A tyrosine on a helix of PncC, the nicotinamide-nucleotide amidohydrolase of an Oscillospiraceae bacterium, sits amid a cluster of side chains from a 71-residue minibinder.

Target: MKILGVREETLLQYGAVSPETANEMAAGVRRISGADIGVSVTGIAGPGGGSGEKPVGLVYIGIDSKGLTETVKLTLSRGYQNERDMIRYTASLYALHGILRAADSL

Starting binder: QIDIEALFEGLDGVSDEERRAFVAEYRRVARKAAEKYGRDEEEAEEIIAAGLKQLLQSDDDIVIFALKFEN

This is the structural model for those sequences.
């Protein structure tokens, strides 16, 4: 987290699974690498790790580029068993859509 | 060279239809990125696939990657 420039205050206040952290990670990885697009995906694919406030299926995607900075919130659990693969698939697809929007921006 | 279709091995909850739709979308996005950033399309595909490998095959709660298309 520190090497990405994620602020300790952000992690303490919002946690790792949050739009604030996702945004800082995406911006940080882009800055460190000199890349065109930074992408972060933070969330809870399950089957464990969820809570009432941050349930399984909660995912934030950060997209950072010269022409576009955004976060995407996803709530992916449908209450079925064995959703991990579908949560990872769907998060990856939305990350692709974010990459497309960043490439299309201007 | 990453085989994008091989990334779905072990993802038992993803149907063949969903896999094919993902691969189609991936190629469309790579083509757009190649056009935008002046990169060869096959190289853009490889850049994106490396990031997707982290997303599809990582057990971590957090996945982070960067895409550098411009030379």
């Amino acid at each position: 987290m520190k090497i990405l420039g994620v602020r300790e205050e952000t992690l303490l206040q919002y946690g790792a699974v949050s739009p604030e952290t996702a945004n800082e990670m995406a911006a940080g990885v882009r800055r460190i690498s000199g890349a065109d697009i930074g992408v972060s995906v933070t969330g809870i694919a399950g089957p464990g790790g969820g809570s009432g406030e941050k349930p399984v299926g909660l995912v934030y995607i950060g997209i950072d580029s010269k022409g576009l900075t955004e976060t995407v919130k996803l709530t992916l659990s449908r209450g079925y068993q064995n959703e991990r693969d579908m949560i990872r698939y769907t998060a990856s697809l939305y990350a692709l859509h974010g990459i497309l929007r960043a490439a299309d921006s201007l | 060279q990453i085989d994008i279709e091989a990334l779905f091995e072990g993802l038992d909850g993803v149907s063949d239809e969903e896999r094919r739709a993902f691969v189609a979308e991936y190629r469309r996005v790579a083509r757009k990125a190649a056009e935008k950033y002046g990169r060869d399309e096959e190289e853009a595909e490889e850049i994106i696939a490396a990031g997707l490998k982290q997303l599809l095959q990582s057990d971590d709660d957090i996945v982070i990657f960067a895409l550098k298309f411009e030379n």

That tyrosine is target Y89. The binder lays its second helix along the same target helix, while its lone strand pairs with target residues I37 to G43. All structures and binding changes here come from a structure prediction model, not from measurement. Each mutant of the binder is built on and compared with the reference, the best design so far.

## Mutant 1: G13L+V29L

Loop residue G13 grazes target M86, while V29 in helix 2 nestles against target L96, I99 and L100. What happens when both become leucine?

Prediction: The pair is strongly disfavored by the calculation, and the binder cannot be placed reliably. Crowding at position 29 or lost loop flexibility could be responsible.

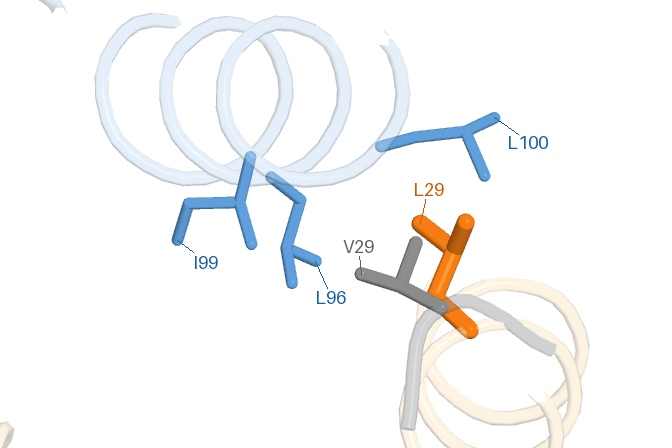
V29L overlaid on the earlier pose near target L96, I99 and L100, with the old side chain gray, the new one orange and target residues blue. Throughout, dashed lines are the polar contacts of just the one model drawn; some don't hold up in repeat predictions, and the text doesn't count them.

## Mutant 2: L11Q+F65M

Loop residue L11 touches target D85. Strand residue F65 pairs with the backbone of target V39 and contacts V39 and I99. How do glutamine and methionine compare?

Prediction: Predicted binding is essentially unchanged, so the reference stays. Q11 still touches D85, and M65 keeps V39 but loses I99. The surviving backbone pairing may explain the tolerance.

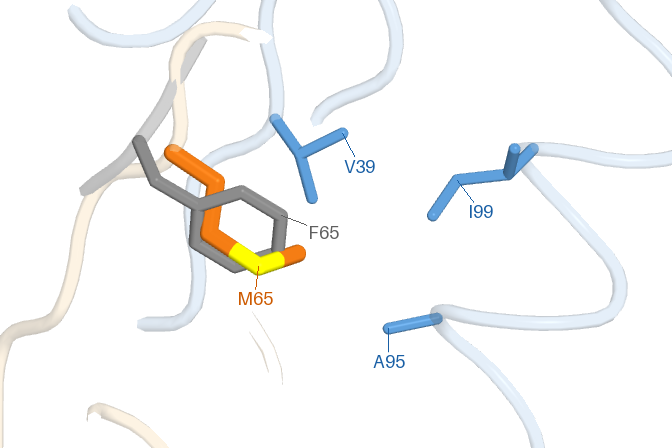
F65M beside target V39, A95 and I99.

## Mutant 3: Y37N

Y37, in helix 2, rests against target D36 and A103. What does a small amide do here?

Prediction: There is a large predicted loss. N37 only brushes target L106, and binder K36 loses contact with A103. Asparagine probably lacks the reach and surface to seat this end of the helix.

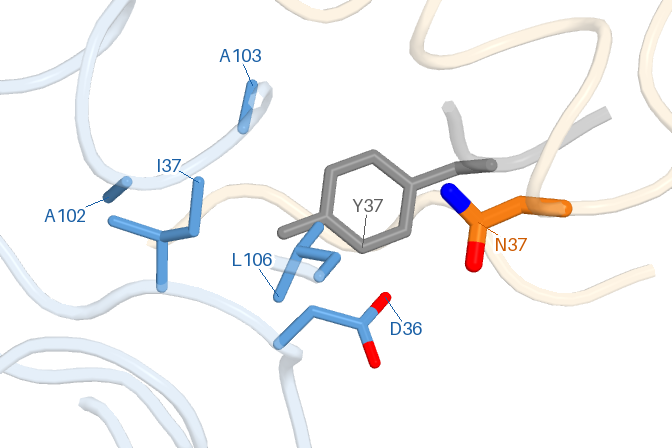
Y37N near target D36, A103 and L106.

## Mutant 4: A66G

Strand residue A66 lightly contacts target V29, S33, A35 and I37. What follows from removing its methyl group?

Prediction: The modelled interaction gets stronger, and A66G joins the reference. G66 also approaches target G38, and binder K68 gains a hydrogen bond to the backbone of target G34, although binder L67 loses its packing against I37. Glycine may let the strand settle closer.

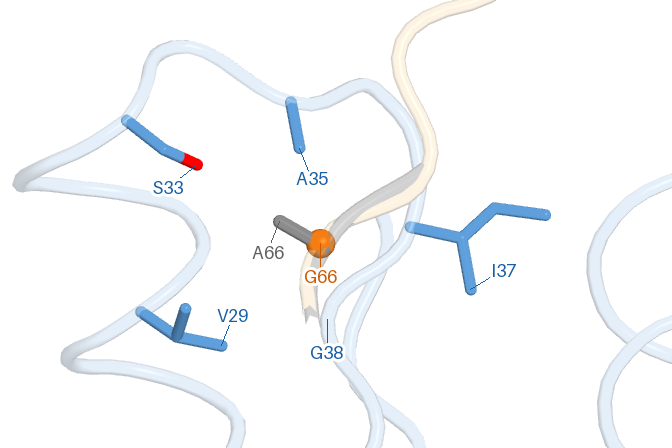
A66G among target V29, S33, A35, I37 and G38.

## Mutant 5: I64L

Strand residue I64 lies against target L4, M25 and V29. Does moving its branch point matter?

Prediction: Predicted binding is sharply reduced. L64 keeps L4 and V29 but trades M25 for target S40, and distant binder residues D12 and E18 lose hydrogen bonds. Leucine's shape may fit poorly beside M25.

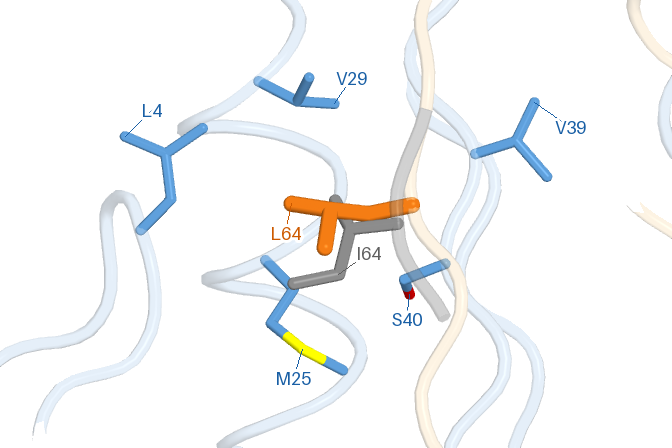
I64L with target L4, M25, V29 and S40.

## Mutant 6: V29F

Binder V29 meets the hydrophobic patch of target L96, I99 and L100. How does an aromatic ring fare there?

Prediction: The calculation heavily disfavors it, and no dependable binding arrangement emerges. The space between the helices probably suits a small side chain, which would also fit the result for G13L+V29L.

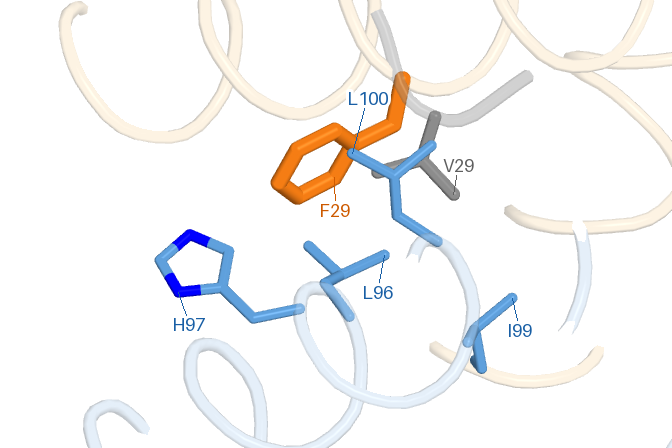
V29F facing target L96, H97, I99 and L100.

## Mutant 7: F69Y

F69, in the loop after the strand, hydrogen-bonds to target D36 through its backbone. What does adding a hydroxyl do?

Prediction: The modelled interaction gets much weaker. Y69 retains that bond, while binder K68 loses its bond to target G34. These contacts do not explain so large an effect.

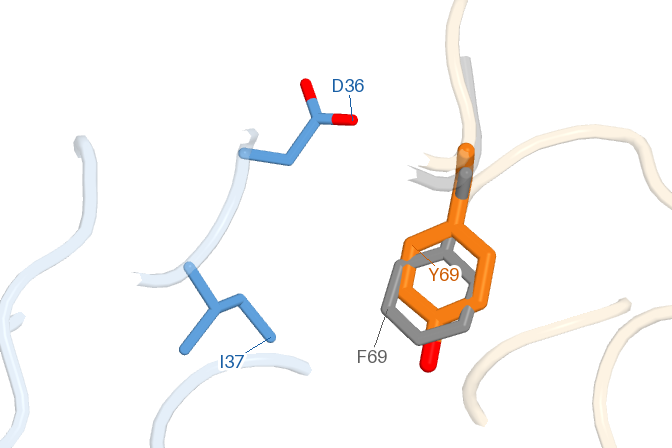
F69Y next to target D36 and I37.

## Mutant 8: L56R

L56, in helix 3, touches target S92, and its backbone hydrogen-bonds to target R88. What is the effect of a long, positive side chain?

Prediction: A large predicted loss follows. R56 gives up both interactions and merely skims target D85, R88 and Y89. Its bulk, or repulsion from R88, may unsettle the helix.

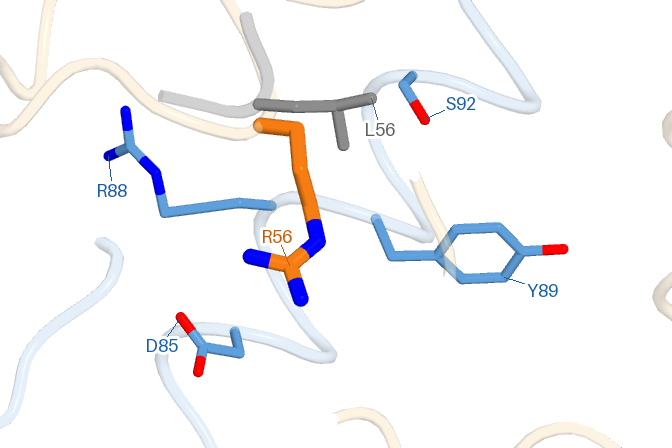
L56R near target D85, R88, Y89 and S92.

## Mutant 9: F22M

F22, in helix 2, spans target Y89, S92, L93 and L96. What happens with flexible methionine in its place?

Prediction: Predicted binding is greatly reduced. M22 keeps the others but misses L96, and binder E25, V29 and L56 also shed contacts. Methionine may support the surrounding packing poorly, though the contacts leave the cause uncertain.

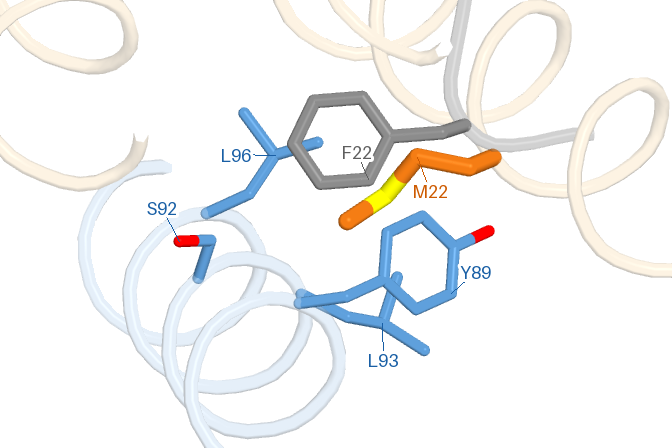
F22M against target Y89, S92, L93 and L96.

## Mutant 10: L52E

L52, in helix 3, leans on target L96. How does the interface respond to a carboxylate?

Prediction: This mutation is strongly disfavored by the calculation, leaving the binder's position unresolved. The likely cost is burying a charge against a hydrophobic side chain.

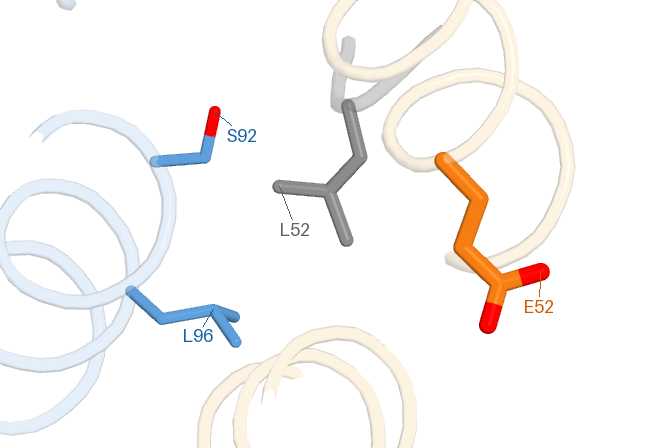
L52E overlaid on the earlier pose, with target S92 and L96.

## Mutant 11: D61S+F69H

These loop positions flank the strand. The backbone of D61 pairs with that of target G43, and the backbone of F69 bonds to target D36. What comes of changing both?

Prediction: The modelled interaction becomes far weaker. Both bonds disappear, leaving S61 faintly touching target V41 and H69 grazing target G34 and D36. The strand may fray at its ends, but this mutant cannot apportion the blame.

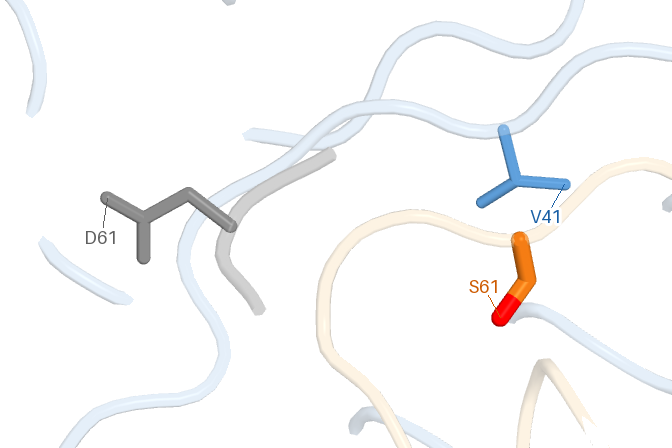
D61S near target V41, with the old binder overlaid on the new pose.

## Mutant 12: F69H

With binder D61 intact, what does histidine alone do in place of F69, whose backbone bonds to target D36?

Prediction: The predicted loss is again large, with no trustworthy placement of the binder. F69H is thus damaging by itself, while D61S remains unresolved. Together with F69Y, this suggests a preference for a nonpolar ring.

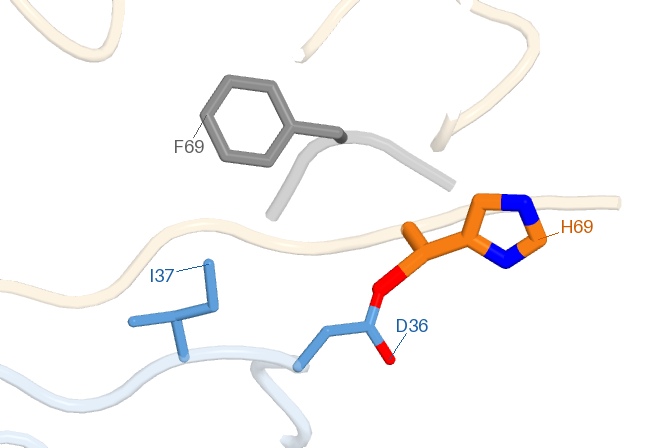
F69H beside target D36 and I37.

## Mutant 13: L55I+I64Q

L55, in helix 3, contacts target V41 and S92, and strand residue I64 contacts target L4, M25 and V29. What do an isomer and a polar amide do together?

Prediction: Predicted binding is improved, and both mutations enter the reference. I55 keeps its partners. Q64 keeps its own, adds target S40 and hydrogen-bonds to the backbones of L4 and M25, while binder D61 gains a bond to target A45. An amide can suit a largely nonpolar site when backbone groups satisfy it, a plausible explanation here, though neither mutation is tested alone.

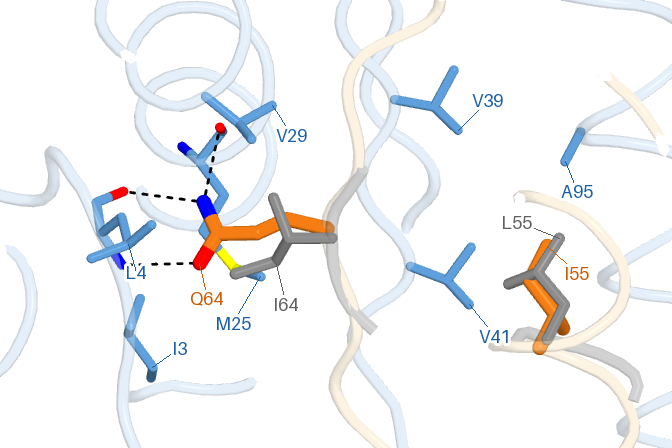
L55I+I64Q with target L4, M25, V29 and V41.

## Mutant 14: D12N

Loop residue D12 bonds through its backbone to target D85, bringing like charges close. What does neutralizing it do?

Prediction: The calculation has no clear preference, and the mutation is not carried forward. N12 keeps the backbone bond and adds a side-chain bond to D85. Water may already screen the repulsion and compete with the new bond.

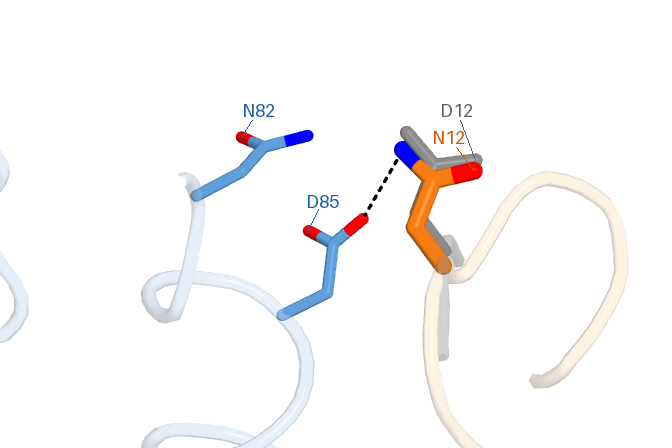
D12N near target N82 and D85.

## Mutant 15: E18Q

E18, in helix 2, makes a backbone hydrogen bond to target Y89. Does its charge matter?

Prediction: The modelled interaction stays about level, so the reference retains E18. Q18 preserves the bond and settles against target M86 and Y89. A backbone bond presumably depends little on side-chain charge.

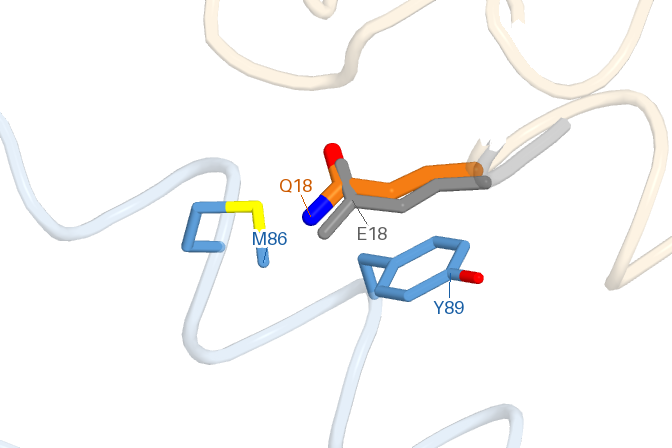
E18Q beside target M86 and Y89.

## Mutant 16: F22V

The ring of binder F22 covers target Y89, S92, L93 and L96. What happens with compact, branched valine?

Prediction: The result is a predicted gain, and F22V joins the reference. V22 touches only Y89 and L93, while binder F8 now reaches S92 and binder E25 reaches L93. Valine and methionine both give up L96, so that loss alone cannot explain F22M. Valine may leave room for its neighbors to close in, although the two mutations are made on different references.

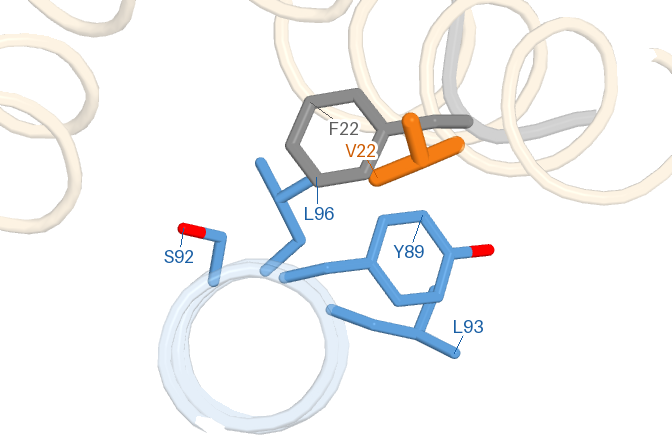
F22V with target Y89, S92, L93 and L96.

## What the target wants

The best design is F22V+L55I+I64Q+A66G, with a confidently modelled interface and a large predicted gain over the start.

Final binder: QIDIEALFEGLDGVSDEERRAVVAEYRRVARKAAEKYGRDEEEAEEIIAAGLKQILQSDDDIVQFGLKFEN

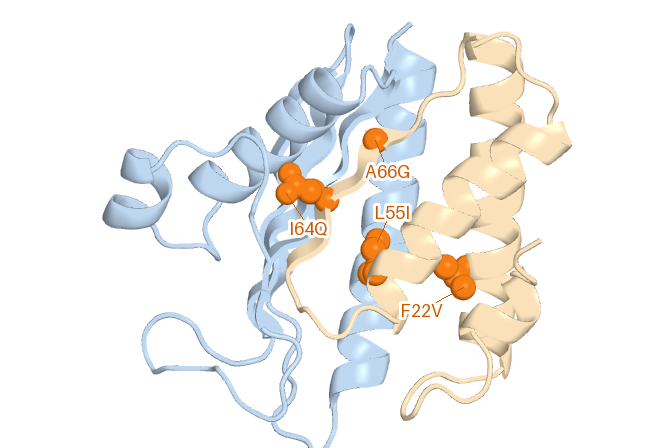
The final complex, with the target pale blue, the binder pale orange and side chains that differ from the start as orange spheres.

The predictions favor a binder whose residues 61 to 67 pair backbone to backbone along target D36 to G43. They prefer glycine at binder position 66 and phenylalanine at 69. Glutamine at 64, reaching the backbones of target L4 and M25, is favored in combination with isoleucine at 55.

Along the target helix from Y89 to A103, they favor nonpolar side chains of the appropriate shape: valine at binder positions 22 and 29 and leucine at 52 and 56, with tyrosine at 37 covering the far end. Neutralizing binder D12 or E18 makes little predicted difference.

The calculations argue against an aromatic ring at binder position 29, glutamate at 52, arginine at 56, asparagine at 37 and more polar rings at 69. They also disfavor methionine at 22 and leucine at 64, so hydrophobic character alone is a poor guide to what fits.